# A helical minibinder against a Desulfovibrionaceae redox protein

The starting design is a 64-residue minibinder with two helices, and it has no well-defined modelled position on its target. That target is a redox protein from Desulfovibrionaceae, a regulator of disulfide bond formation, and the sequence given may be a single domain of it.

Target: MMQCRGLSTPLQVAFGNGQFTGVCDATPDKGGAGQGFRPHELLEAALGSCLVMVMTKFAASHGIPLAGVAVTVTLDRSDPETAAYACAITLEGDLTDDDRRRILRAARSCPVRRTLGCKAVVTDALA

Starting design: MSTLERLKIIDHPLDARVVYLERRVDRDAGDGSKAGEVAELRAIIRDLEGELEAVMLAIFTMIL

Modelled complex:
């Protein structure tokens, strides 16, 4: 569960789960101070983090010598009917072509990737 | 059984079969006389990848 709360600075929002915290803000061209992540960047981070975790755990469980993995995620909303996530993946290590294919195939089983492909249902209530 | 052991025991046999078939496709894809066989291999690979994806998704959902 995530709590999101407006700060004294307009458009700045603290978010946290009781253990960890972060800050969102708008960019200056949209009236913010640019002192935090944009909300869509949290969606990019959620997908990228899950992809890194899946690839790391898959490689470890199969004895694949994955020395490093990085993912850059870009969310494109230029088409209002589409949320397009472009993932650029870098795999480092003494990896065969088969190792790379296996790791990339495992990335398709990312739970956040599945969640982002589902129909979103949002309900509002005053608490 | 640990989550890493579940990945190794449950999904590894399917993963290994897919790799074997992919190597056969790679070998034969440039040979037009084997186009029918390659198409059949690609269909089998697609089916196995679907099974593998479902199994791994269930495991990763329990972890993440």
């Amino acid at each position: 569960m995530m709590q999101c709360r407006g700060l004294s600075t307009p458009l700045q929002v603290a978010f946290g789960n009781g253990q960890f915290t972060g800050v969102c803000d708008a960019t200056p061209d949209k009236g913010g101070a640019g002192q935090g992540f944009r909300p869509h960047e949290l969606l990019e981070a959620a997908l990228g983090s899950c992809l890194v975790m899946v690839m790391t755990k898959f490689a470890a469980s199969h004895g694949i010598p994955l020395a490093g993995v990085a993912v850059t995620v870009t969310l494109d909303r230029s088409d209002p009917e589409t949320a397009a996530y472009a993932c650029a993946i870098t795999l480092e290590g003494d990896l065969t072509d088969d190792d790379r294919r296996r790791i990339l195939r495992a990335a398709r089983s990312c739970p956040v990737r599945r969640t982002l492909g589902c129909k979103a249902v949002v309900t509002d209530a005053l608490a | 059984m640990s989550t890493l052991e579940r990945l190794k025991i449950i999904d590894h046999p399917l993963d290994a079969r897919v790799v074997y078939l992919e190597r056969r496709v790679d070998r034969d894809a440039g040979d037009g006389s084997k186009a029918g066989e390659v198409a059949e291999l690609r269909a089998i690979i697609r089916d196995l990848e679907g099974e593998l994806e479902a199994v791994m998704l269930a495991i990763f959902t329990m972890i993440l």

Every structure and binding outcome here is computed, and none has been measured. Mutations are always in the binder, and each mutant is compared with the parent sequence, meaning the best design up to that point.

## The binder's two helices

K8T+F60E+I63D removes a positive charge from helix 1 and turns two hydrophobic residues of helix 2 into acids. With the parent's position uncertain, the old side chains have no assignable partners. Here the mutations lower predicted binding. The mutant's position is also uncertain. Loss of nonpolar surface is a plausible cause, but the three changes cannot be separated.

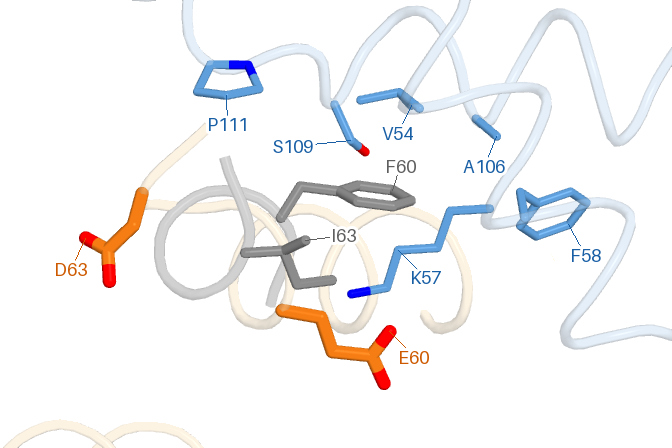
F60E and I63D with target V54, K57, F58, A106, S109 and P111, showing old side chains in gray, new ones in orange and target residues in blue. Here and below, any dashes link polar atoms that lie close in one sampled model; the description keeps to bonds found in a majority of the models.

L7E+H12L puts an acid in place of a leucine and a leucine in place of a histidine, at helix 1 sites with no known contacts. The predicted affinity of this mutant, set against the parent sequence, comes out behind. No reliable complex emerges to show which mutation is responsible.

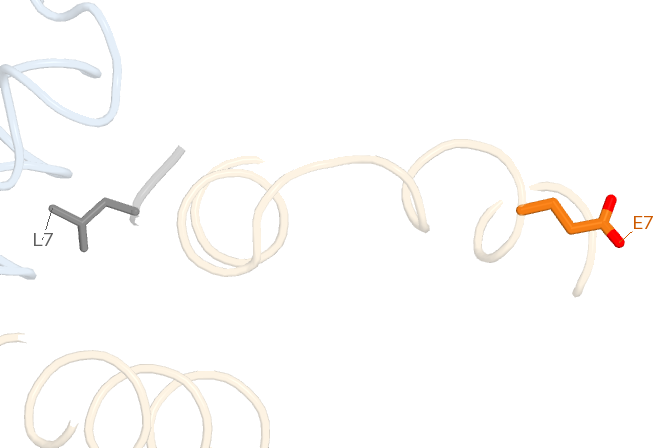
L7E, with the old binder laid onto the new pose and no target residue near enough to draw.

D15I replaces a helix 1 aspartate, whose partners are undefined, with a branched hydrocarbon. Of the two, parent and mutant, the better predicted binder is the parent. The mutant cannot be placed either, though losing an acid may weaken attraction to the target's basic residues.

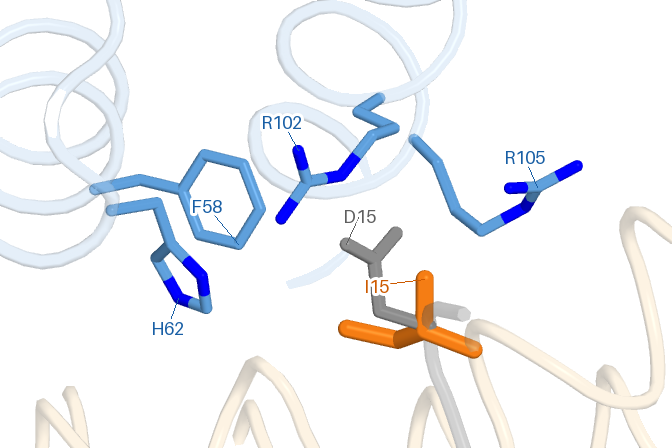
D15I with target F58, H62, R102 and R105.

V19R+E53F adds an arginine to helix 1 and trades a helix 2 glutamate for an aromatic ring, again without established contacts to start from. Here the pair reduces modelled binding. The arrangement remains unresolved. Both changes make the binder more positive, which may be unfavorable near the target's arginines.

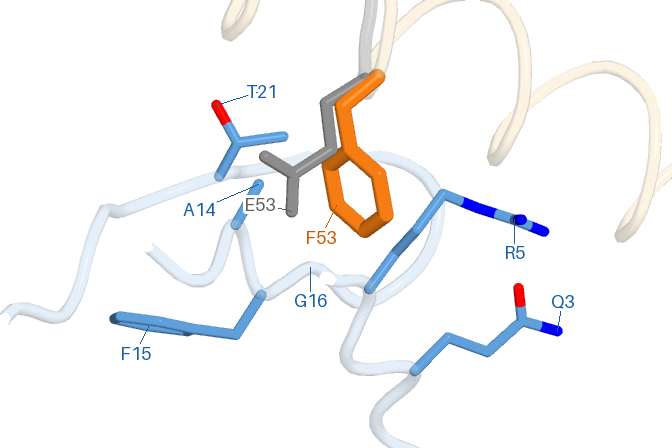
E53F with target Q3, R5, A14, F15, G16 and T21, the old binder superimposed on the new pose.

E22Y exchanges a helix 1 glutamate, also without assigned partners, for tyrosine. In computed affinity the mutant falls behind the parent sequence. It finds no definite seat on the target, so a need for negative charge here is only an inference.

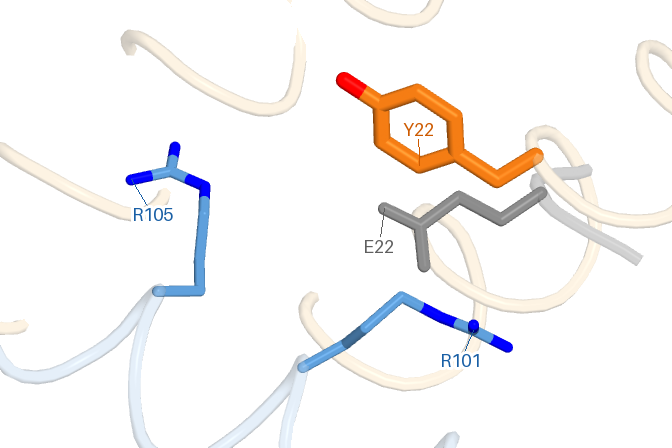
E22Y with target R101 and R105.

V18L enlarges a nonpolar side chain on helix 1 by one carbon, at a site whose surroundings are uncertain. Between parent and mutant, neither is clearly the better predicted binder. Leucine generally suits a helix better than valine, but the placement stays ambiguous and the parent is retained.

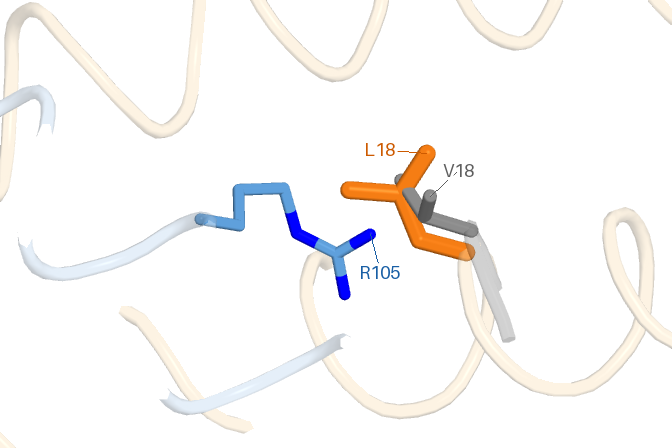
V18L with target R105.

E53Y puts tyrosine in place of a helix 2 glutamate whose contacts are undetermined. Here the mutation weakens predicted binding. There is no trustworthy interface to inspect, but both mutants with a ring at this position fare worse, which suggests that the acid is useful.

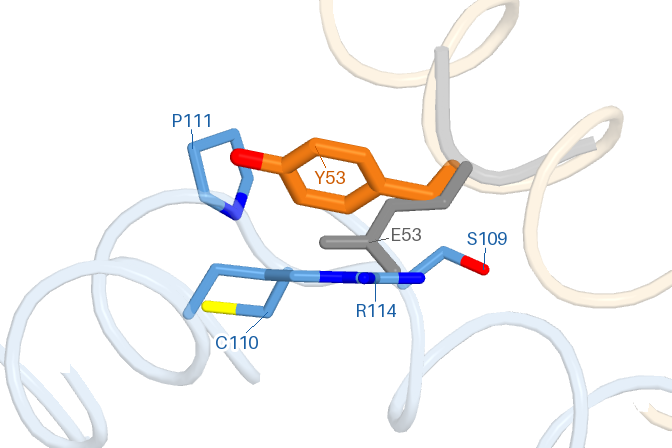
E53Y with target S109, C110, P111 and R114, the old binder overlaid on the new pose.

D11V+L52D removes an acid from helix 1 and introduces one in helix 2. What the original residues touch is unknown. The mutant's expected affinity comes out below that of the parent sequence. Its pose is too doubtful to tell whether the lost charge or the lost leucine matters more.

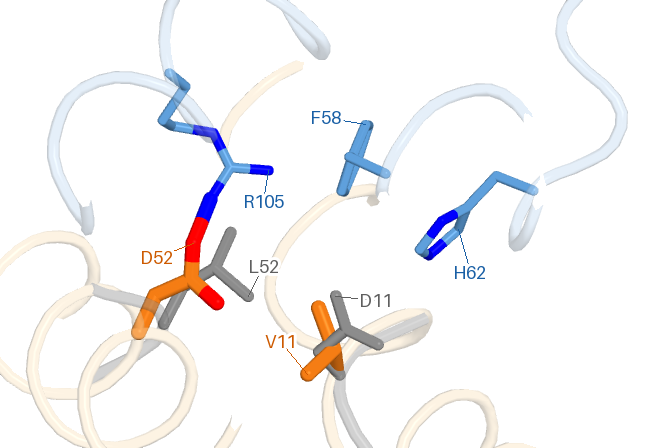
L52D and D11V with target F58, H62 and R105.

## The later turns of helix 1

V18L+E22D combines the larger nonpolar residue with a shorter acid one turn along, in a parent that still lacks defined contacts. Of the two sequences, neither has a clear edge in predicted binding, so the parent stays.

The mutant does, however, take up a definite position. Binder L18 rests against target R105, while binder D22 lies against target R101 and forms salt bridges to both arginines. Arginine can accommodate both kinds of partner, since it has a hydrocarbon stem and a charged tip. A clearer pose evidently need not mean stronger predicted binding.

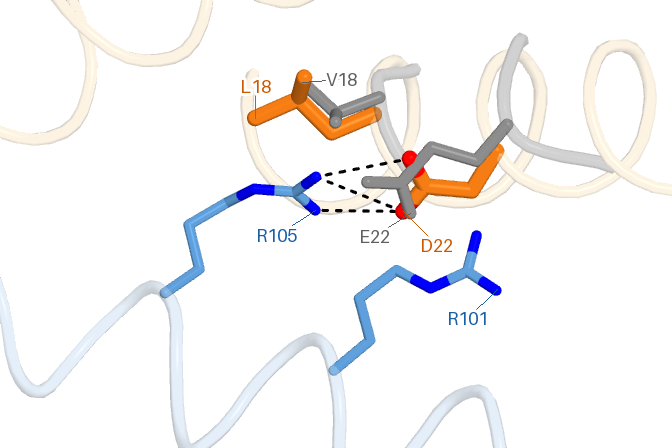
E22D and V18L with target R101 and R105.

R23S+D26Q+L57Q neutralizes two charged residues on helix 1 and makes a helix 2 leucine polar, none of them with settled contacts in the parent. Here the combination lowers computed binding. The mutant has no dependable pose, leaving the loss unexplained by contacts.

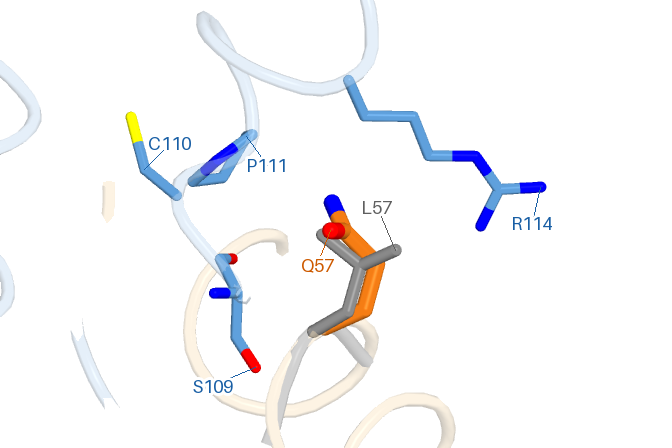
L57Q with target S109, C110, P111 and R114.

E22K+L57Y reverses a charge on helix 1 and gives helix 2 a bulkier side chain, with the old partners again undefined. Set against the parent sequence, the mutant trails in predicted affinity. Its placement is unclear. Repulsion from target R101 and R105 would fit the tolerance of aspartate and the poorer showing of tyrosine at binder position 22, although L57Y may also contribute.

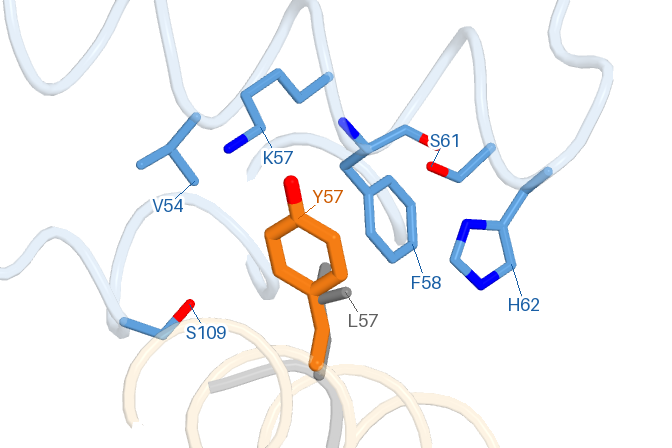
L57Y with target V54, K57, F58, S61, H62 and S109, the old binder laid onto the new pose.

## Around target K57 and R105

I63Y replaces the isoleucine near the end of helix 2, which has no assignable contact, with tyrosine. Of the two, the better predicted binder is the mutant, and it becomes the parent sequence. The complex is now well defined, with binder Y63 lying against target K57. The longer side chain probably reaches the lysine's stem more readily and helps locate this end of the helix.

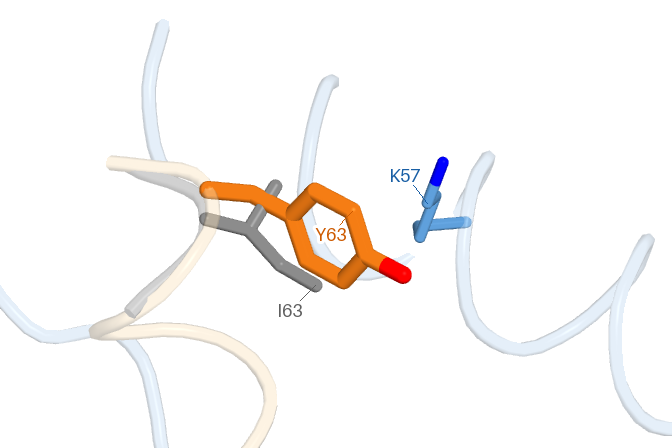
I63Y with target K57.

V18L+E22D+L52F alters three residues around target R105. In the parent, binder V18 leans on that arginine, E22 forms salt bridges to it and to target R101, and L52 only grazes it. Here the mutations raise predicted binding, and all three are carried forward.

Binder L18 and D22 keep their predecessors' partners, while F52 fits against target F58, R105 and A106. Elsewhere, binder H12 loses a hydrogen bond to target S61, binder D15 its salt bridge to target R105, and binder M56 its contact with target A106. The ring's broader packing is a likely source of the gain, since V18L+E22D made little difference earlier. That comparison used another parent, however, so L52F is not strictly isolated.

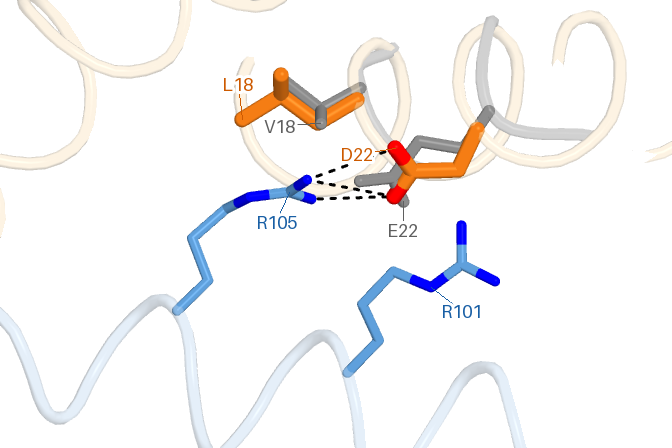
E22D and V18L with target R101 and R105.

## The target surface from V54 to R114

F60E places an acid where the binder's phenylalanine nestles among target V54, F58, A106, S109 and P111. The predicted affinity of the mutant comes out far behind that of the parent sequence. The binder can no longer be placed with confidence. This patch is largely nonpolar, so a carboxylate would presumably shed its water with little compensation while also forfeiting the ring's packing.

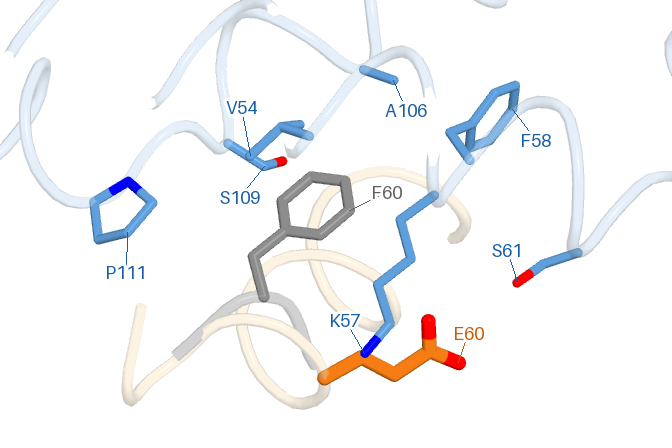
F60E with target V54, K57, F58, S61, A106, S109 and P111.

L18R+F60R substitutes arginine for the same ring and for the leucine that rests on target R105. Of the two sequences, the parent is by far the better predicted binder. Once more the defined pose disappears. Together with F60E, this suggests that the patch disfavors charge of either sign, although repulsion between binder R18 and target R105 could share the blame.

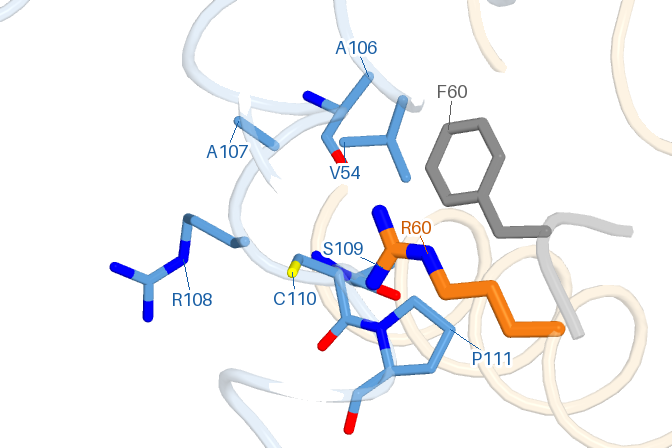
F60R with target V54 and A106 through P111, the mutant laid onto the earlier design's pose.

E53D+L57Q+F60V changes successive turns of helix 2. Binder E53 forms salt bridges to target R108 and R114 and a backbone hydrogen bond with target S109. Binder L57 covers target S109, P111 and R114, and F60 occupies the nonpolar patch. Here the mutations lower modelled binding.

Binder D53 hydrogen-bonds to target S109 but makes neither salt bridge. Binder Q57 gives up target P111 while gaining hydrogen bonds to R114 and the S109 backbone, and binder V60 reaches only target V54 and P111. Binder H12 also regains its bond to target S61. The new hydrogen bonds apparently do not repay the lost packing and charge pairing. The setback is smaller than with a charge at position 60, perhaps because valine remains nonpolar.

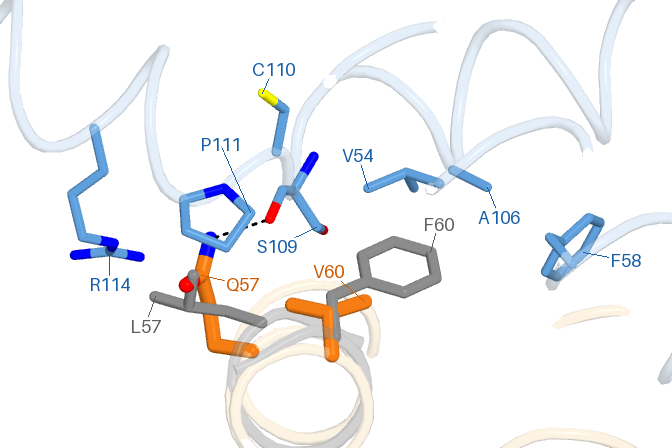
F60V and L57Q with target V54, F58, A106, S109, P111 and R114.

E49D+M56T shortens two helix 2 side chains: E49, which lies against target R105 and pairs with its charge, and M56, which touches target F58. In expected affinity the mutant comes out behind the parent sequence. Binder D49 keeps the salt bridge without the packing, and T56 hydrogen-bonds to target S109 but leaves F58. Binder E53 also loses its bridge to target R108. Reduced reach may loosen the fit, though the cost cannot be assigned to either mutation alone.

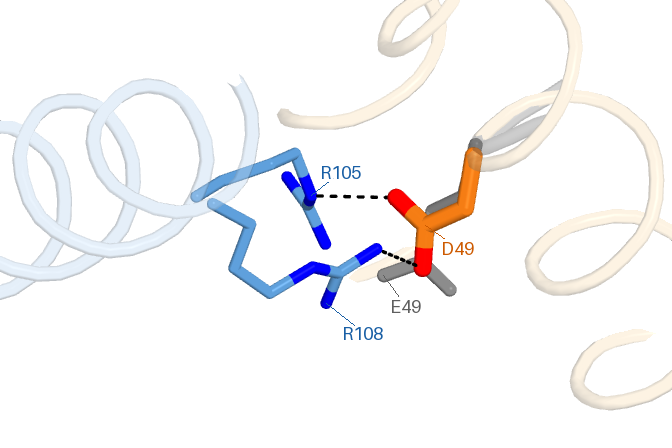
E49D with target R105 and R108.

## The flanks of helix 2

I44E+Y63E introduces two glutamates, replacing an isoleucine with no persistent target contact and the tyrosine that lies against target K57. Of parent and mutant, the better predicted binder is the mutant, and both mutations are kept.

Binder E44 still has no lasting partner on the target. E63 maintains the packing against target K57, now joined by binder L64, while binder F60 loses contact with target F58. Like tyrosine, glutamate may be long enough to lie along the lysine. Added negative charge could also suit this basic surface, but neither new acid forms a salt bridge, and the contacts explain the gain only in part.

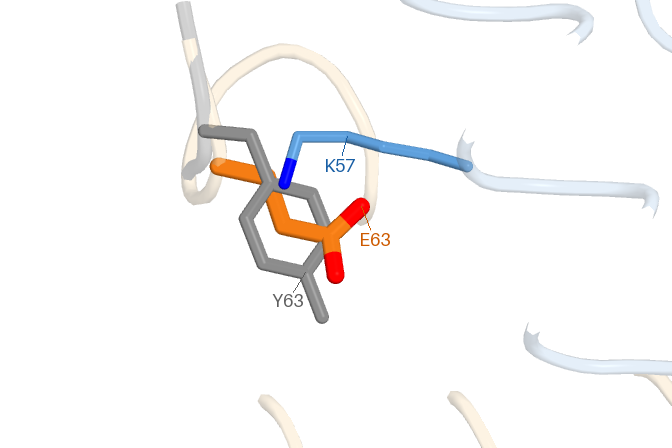
Y63E with target K57.

## The interface as a whole

The best design of the series carries V18L+E22D+I44E+L52F+I63E relative to the start. It is predicted to bind far better, with a confidently modelled interface.

Final design: MSTLERLKIIDHPLDARLVYLDRRVDRDAGDGSKAGEVAELRAEIRDLEGEFEAVMLAIFTMEL

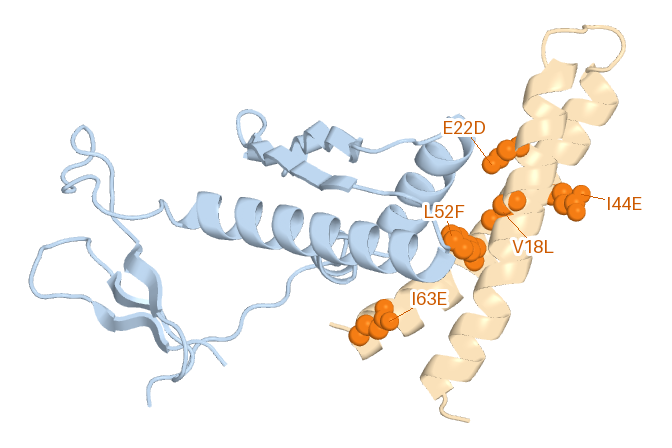
The whole final complex, with the target pale blue, the binder pale orange and the side chains that differ from the start as orange spheres.

The predictions favor a hydrophobic face on helix 2, formed by binder F52, M56, L57 and F60, laid over target V54, F58, A106, S109 and P111. Position 60 has the strongest evidence and does best with a large nonpolar ring. An aromatic residue at 52 and sizeable nonpolar residues at 56 and 57 are supported only by combined mutations.

Around that face, the predictions favor acids opposite the target's arginines. Binder D15 pairs with target R102, D22 with target R101 and R105, D26 with target R101, E49 with target R105 and R108, and E53 with target R108. Either acid appears acceptable at 22, whereas glutamate's reach seems preferable at 49 and 53.

At the margins, the models accept valine or leucine at binder position 18 against target R105, and favor tyrosine or glutamate at 63 against target K57. Other contacts complete the interface without having been tested singly: binder D11 and H12 meet the target's S61 and H62 region, V19 rests on target D98 and R102, R23 pairs with target D98, and L64 touches target M53 and K57.

The predictions weigh most heavily against charge at position 60. They also discourage replacing the acids at 15, 22 and 53 with hydrophobic or aromatic residues, and trading the packing of helix 2 for smaller or more polar side chains, even when those add hydrogen bonds.